The site on this PAS domain S-box protein, from the Rhizobium/Agrobacterium group, posed a problem of mixed chemistry. Its helices and loops present leucines and isoleucines among acidic and basic side chains, so a binder has to cover greasy surface without stranding the neighbouring charges away from water or a partner.

Target sequence: MDCPDGRAIRETGYYTWDILENLVCLDKVCAAIFEFSEMEGAEGLPIEAFIEKIAPSDREKIAKAIHDCLLDGTLYHEEYPLVLQSGAMRWVRVDGRMVYDEQGDPVRGIGSMMDVTVERLLTSGLTRQ

Starting minibinder, 63 residues: MNIYEEMEKFLKDNGVSKKLIKAFKENVGKDSLKLKYVLLELFMQFPGNREFRRILREIIEKF

In silico complex, binder last:
Amino acid sequence: MDCPDGRAIRETGYYTWDILENLVCLDKVCAAIFEFSEMEGAEGLPIEAFIEKIAPSDREKIAKAIHDCLLDGTLYHEEYPLVLQSGAMRWVRVDGRMVYDEQGDPVRGIGSMMDVTVERLLTSGLTRQ
Amino acid sequence: MNIYEEMEKFLKDNGVSKKLIKAFKENVGKDSLKLKYVLLELFMQFPGNREFRRILREIIEKF
């Protein structure tokens, strides 16, 4: 079902990632962006499920970026296109950081995302001139 | 002294399942993305292990 109001979402969604259990939980905004059900978002999904929705040419870069964040605690800031089951084309901007315990183990990822498809299209048109 | 052989030895020495070790070995030099998925799963089994993290970093930096 396609909601007209969903196309105008400028809201930031947020997510958490339980590292040890490998469960990414999403609010409704994040779930809508990635086309996961609200129940799937609430119950949590492995991080690989999100990578599999990323355009194939970007999956390697994103998988590496996730490893870099886990190993070095770098702030995560990536934009990439999604390949969605509906056929919708979306660009997402994802920001995140890892929370580490005193032993240096990442225990939680926290972050946000926005649909930036319109912004990307406008920028692409401007740079093509 | 290949870093992938070093990881394999580490995994065997630390009792990682044969299934995961096989998945690691099968994807070295063949499917870089699938290898990164296996490495994520392994990361979750070795919290706080400095040797694992060092080997993993070297692997991630190669490709």

All structures and binding effects described here were computed rather than measured. The starting design met the target mainly through its third and fourth helices. It served as the first baseline, meaning the best design so far, from which each mutant was made.

## Mutant 1: L33->K, I60->S

This pair was predicted to reduce affinity sharply compared with the baseline. Binder L33 had rested against target R59 and E60, and binder I60 against target K64 and H67. The mutant could not be placed reliably and was dropped. Lost nonpolar packing was a plausible cause, though neither mutation was isolated.

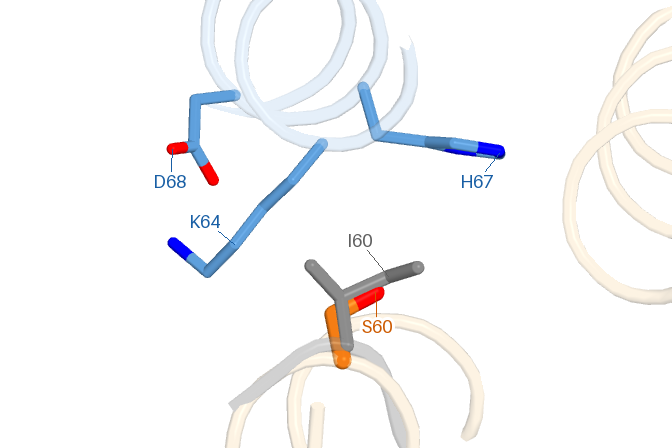
I60->S laid onto the baseline pose, with the old side chain gray, the new one orange and target K64, H67 and D68 blue. Throughout, dashed lines are the polar contacts of just the one model drawn; some don't hold up in repeat predictions, and the text doesn't count them.

## Mutant 2: L40->Q, M44->N

By prediction, this variant may well bind far less tightly than the baseline. On binder helix 3, L40 had touched target H67 and M44 target N22. No trustworthy pose emerged, perhaps because amides are costlier to remove from water than the side chains they replaced. Neither was kept.

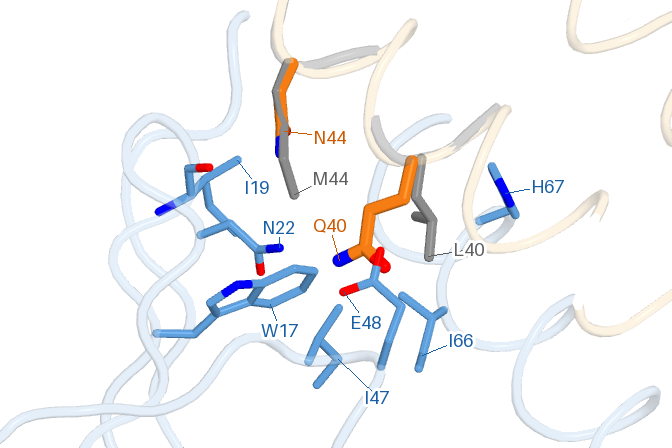
L40->Q and M44->N overlaid on the baseline pose, near target W17, N22, I66 and H67.

## Mutant 3: Y37->Q

Carrying Y37->Q, the modelled complex appeared much less stable than the baseline. The tyrosine had lain against target E48 and I51, and glutamine probably could not replace its broad aromatic face. The new contacts were uncertain, and Y37 stayed.

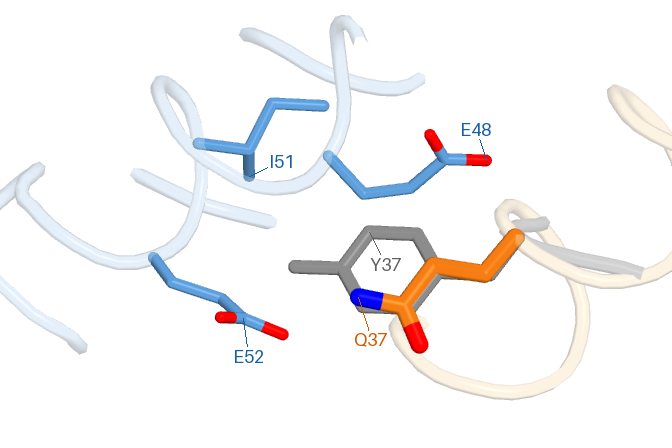
Y37->Q overlaid on the baseline pose, with target E48, I51 and E52.

## Mutant 4: F43->R, P47->R

The two arginines were predicted to lower affinity greatly. Binder F43 had covered target L70 and P106, while loop residue P47 only grazed target L20 and D105. A charge may have suited the nonpolar patch poorly, or the loop may have needed proline's rigidity. The mutant had no dependable pose and was set aside.

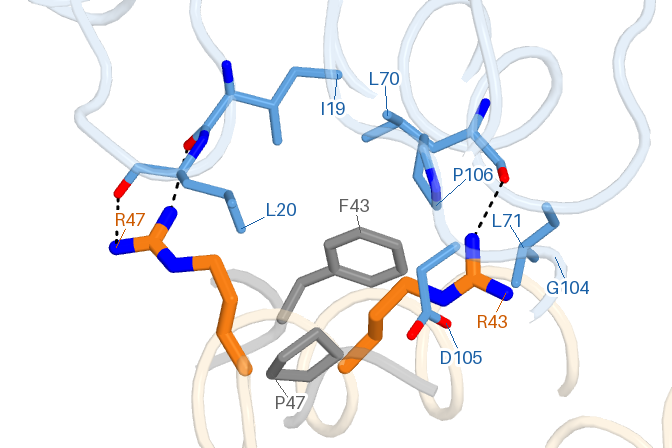
F43->R and P47->R, with target L20, L70, D105 and P106.

## Mutant 5: K36->V, F43->V

The double valine variant was expected to bind far more weakly than the baseline. Binder K36 had formed a salt bridge with target E60 and lain along A63, K64 and H67. Valine is short and a poor helix former, which could have hurt at either position. Placement was unresolved, and the baseline stood.

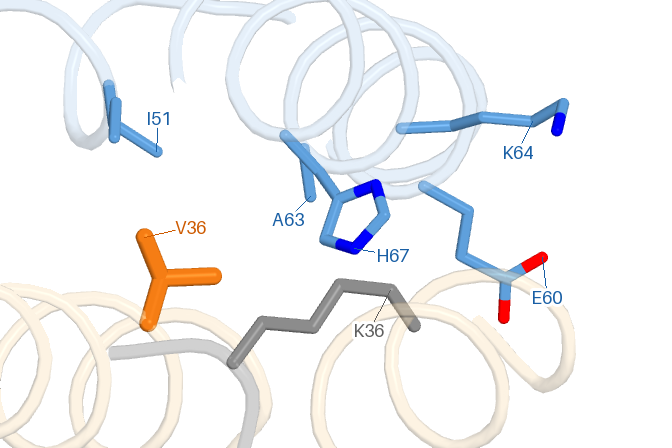
K36->V, with target E60, A63, K64 and H67.

## Mutant 6: L33->H, F43->V

With these mutations, the computed complex appeared far less stable, and both were discarded. No reliable geometry was found. Histidine may have fitted target R59 and E60 less well than leucine, and valine may have fallen short of target L70 and P106.

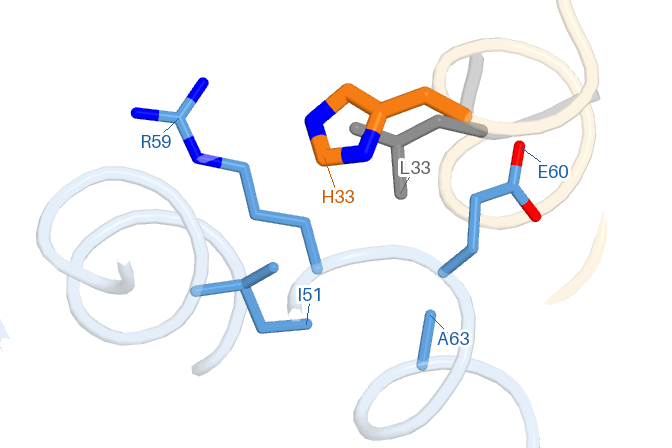
L33->H overlaid on the baseline pose, with target I51, R59, E60 and A63.

## Mutant 7: L56->E

L56->E was predicted to cut affinity steeply relative to the baseline. This helix 4 leucine had packed against target L71. Glutamate gave no credible pose, plausibly because it brought a carboxylate to a hydrophobic contact. L56 was retained.

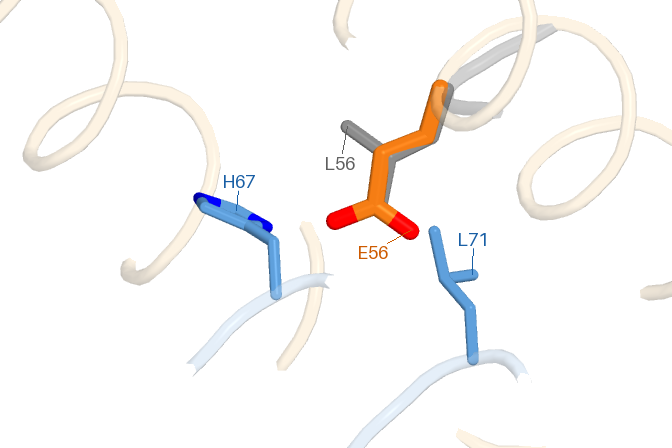
L56->E overlaid on the baseline pose, with target H67 and L71.

## Mutant 8: R53->M

Taken alone, R53->M may well make binding much weaker, according to the prediction. The arginine had leaned on target L71 and paired with target D105. Methionine offers a long nonpolar chain but no charge, which suggested that the salt bridge mattered. The mutant's pose was uncertain, and R53 stayed.

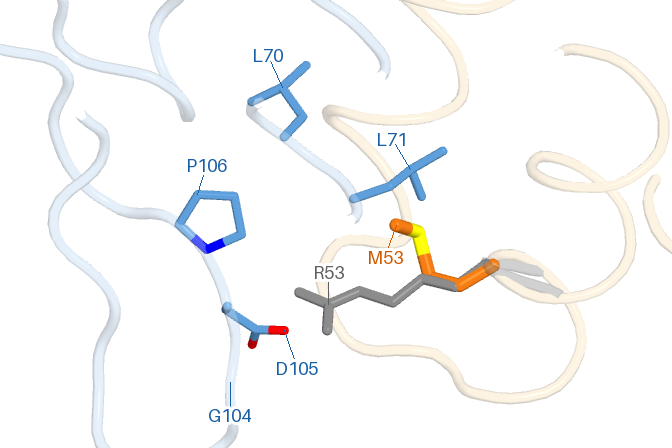
R53->M overlaid on the baseline pose, near target L71, D105 and P106.

## Mutant 9: F43->M, R57->N

Bearing this pair, the modelled complex looked much less stable than the baseline. One mutation removed the ring beside target L70 and P106. The other removed an arginine that touched target L71 and formed a salt bridge with D72. Either loss could have been responsible, no clear pose was available, and neither mutation was kept.

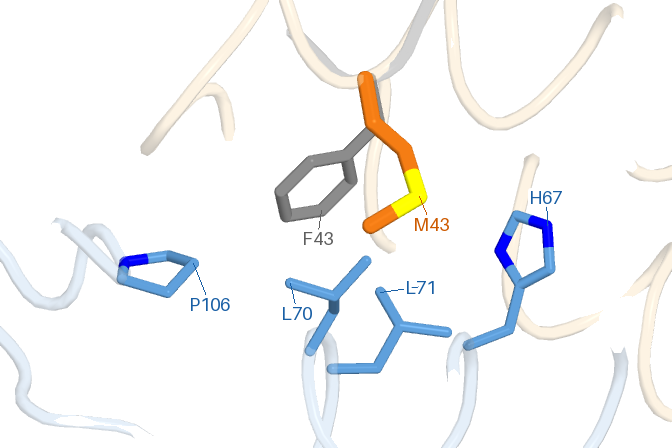
F43->M overlaid on the baseline pose, with target H67, L70, L71 and P106.

## Mutant 10: L39->H

L39->H was predicted to reduce affinity severely and was dropped. The leucine had only brushed target H67, and the mutant could not be positioned with confidence. The contacts did not explain so large a loss.

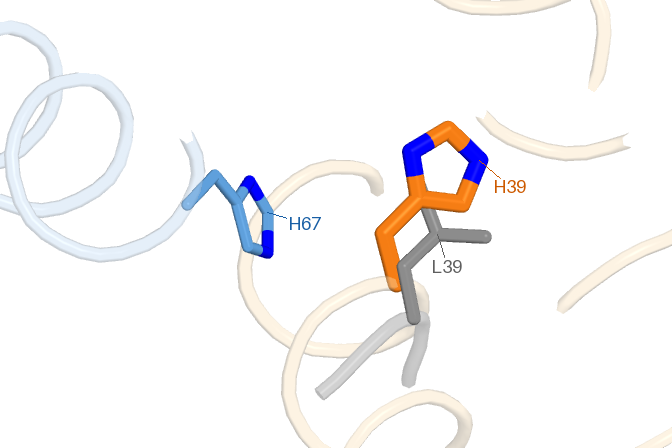
L39->H beside target H67.

## Mutant 11: R53->N

On its own, R53->N was expected to loosen binding greatly. Asparagine is neutral and short, so it probably preserved neither the salt bridge to target D105 nor the packing on L71. As with methionine here, no convincing pose resulted, and the baseline was unchanged.

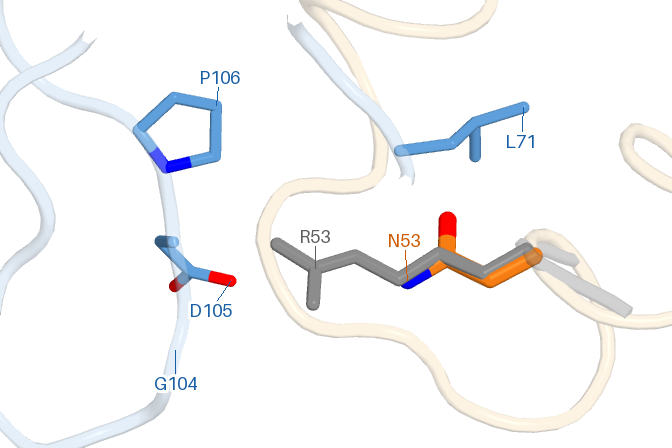
R53->N overlaid on the baseline pose, near target L71, D105 and P106.

## Mutant 12: G48->H

Carrying G48->H, the modelled complex appeared more stable than the baseline. The loop glycine had offered only a backbone hydrogen bond to target D105. Histidine packed against target L20, D105 and P106 and hydrogen-bonded to the P106 backbone, so the gain probably came from reaching unused surface.

Elsewhere, binder K36, M44 and P47 gained packing on target E60, W17 and I19, respectively. Binder L33 lost its backbone hydrogen bond to target E60, K36 its packing on target H67, and Y37 its packing on target E48. This mutant became the baseline.

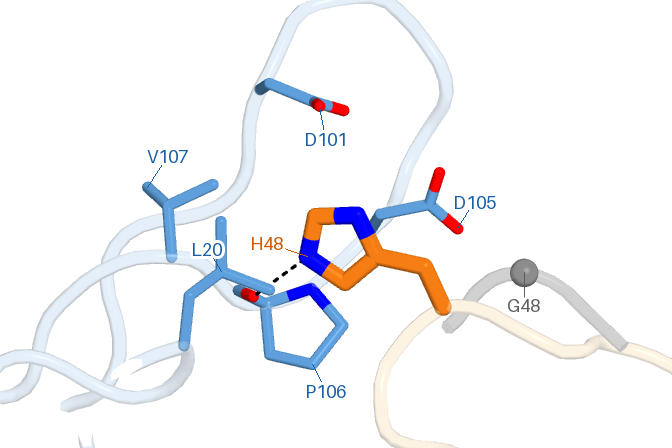
G48->H, with target L20, D101, D105 and P106.

## Mutant 13: K36->L, M44->R

Together, these mutations were predicted to enhance affinity greatly over the baseline. Binder L36 gave up the salt bridge to target E60 and the contact with K64, but packed on E60, A63 and H67 and kept the backbone hydrogen bond to H67. Binder R44 held on to target N22 and exchanged W17 for I19 and L20.

Binder Y37 and F43 picked up packing on target E48 and P106, respectively, and binder S32 went from hydrogen bonding to packing against target E60. Binder L33 lost touch with target E60, and P47 with target I19. Leucine may have suited the surface around target A63, and arginine's reach may have helped, but the credit could not be divided. Both entered the baseline.

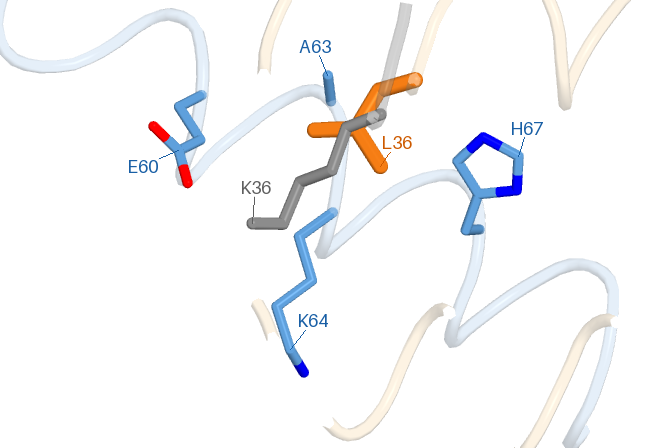
K36->L, with target E60, A63, K64 and H67.

## Mutant 14: L39->T, L40->W

By prediction, this variant may well bind far less tightly than the baseline. Both new residues hydrogen-bonded to target H67. Where L40 had met only H67, tryptophan also spread across target I47, E48, I51, A63 and I66, while binder F63 lost target E60. The added contacts did not explain the decline; crowding by the indole or threonine's low helix propensity might have contributed. Both leucines stayed.

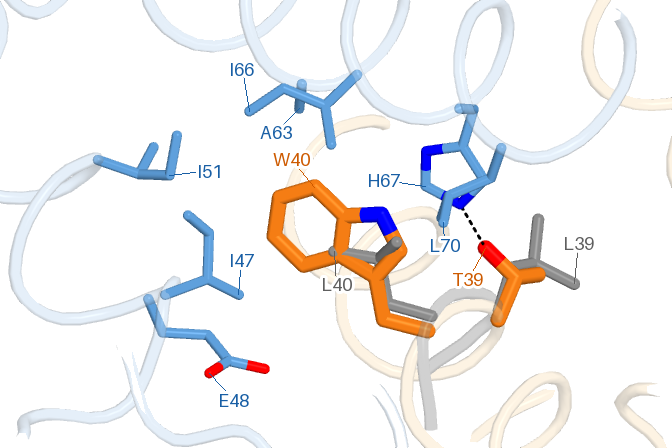
L40->W and L39->T, with target I47, E48, I51, I66 and H67.

## Mutant 15: L42->A, R57->K

With this pair, the computed complex appeared more stable than the baseline. Binder position 42 made no lasting target contact as either residue. K57 kept the salt bridge to target D72 but shed arginine's bridge to D68 and its packing on L71. These contacts did not account for the gain, and neither mutation was tested alone. Both were carried forward.

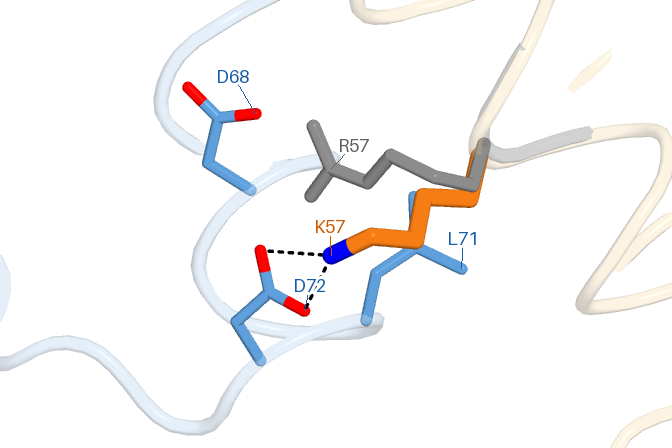
R57->K, with target D68, L71 and D72.

## Mutant 16: S32->G, L39->V

These mutations were predicted to reduce affinity heavily and were discarded. Binder S32 had sat against target E60, and L39 had skimmed target H67. The mutant's placement was unreliable. Both replacements favor a helix less than the originals, so helix 3 may have been weakened.

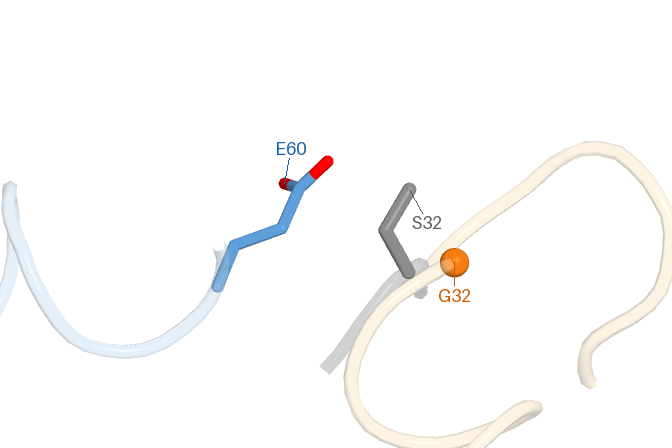
S32->G overlaid on the baseline pose, beside target E60.

## Mutant 17: L33->W, F63->Y

This variant was expected to bind much less tightly than the baseline. Binder W33 added target I51 and E60 to leucine's contact with R59, while Y63 stayed on target E60 and K64. Binder S32 regained its hydrogen bond to target E60, L40 reached target I66, and L36 traded target E60 for K64. Binder Y37 lost both its packing and its hydrogen bond with target E52, possibly disturbed by the bulky indole. Neither mutation was kept.

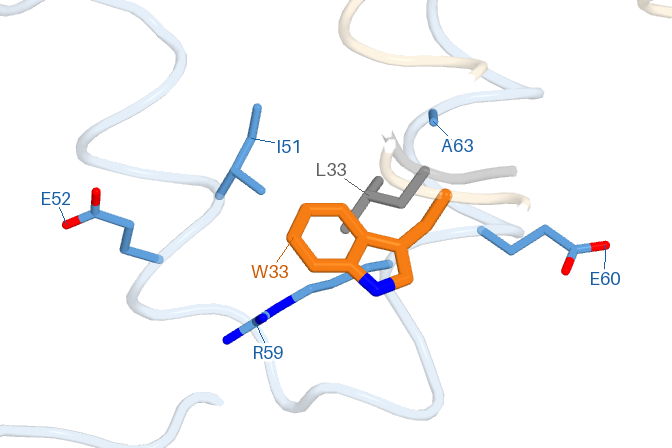
L33->W, with target I51, E52, R59 and E60.

## The resulting design

The best design was mutant 15, carrying K36->L, L42->A, M44->R, G48->H and R57->K. It was predicted to bind far better than the start, with a confidently modelled interface.

Final sequence: MNIYEEMEKFLKDNGVSKKLIKAFKENVGKDSLKLLYVLLEAFRQFPHNREFRRILKEIIEKF

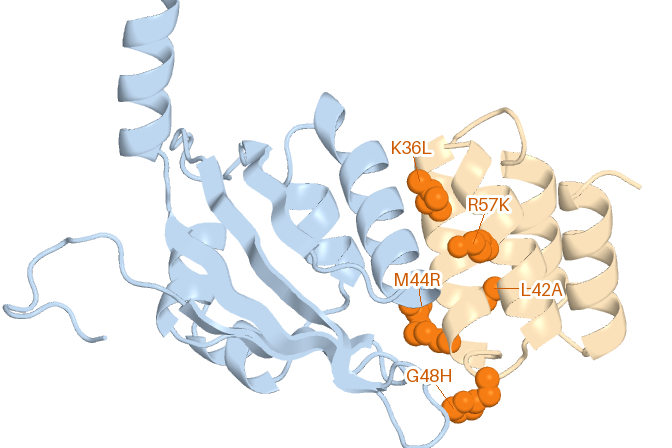
The final complex, with the target pale blue, the binder pale orange and side chains that differ from the start as orange spheres.

## What this target wants

The predictions favored a largely nonpolar face on binder helix 3: leucines at 33, 36 and 40 along the target helix from R59 to H67, tyrosine at 37 against target E48, I51 and E52, and phenylalanine at 43 over target I19, L70 and P106. Binder L56 and I60 extended this face around target L71.

Around it, they favored polar side chains with specific partners. In the final model, binder R44 paired with target E48, R53 with target D105 and K57 with target D72, while binder H48 hydrogen-bonded to target D105. Single mutations supported Y37, L39, H48, R53 and L56; the other preferences rested on paired changes.

The predictions argued against neutralizing binder position 53, charging 56, or putting glutamine at 37 or histidine at 39. Every pair that replaced F43 also fared poorly, as did those placing tryptophan at 33 or 40, even though the larger ring touched more of the target.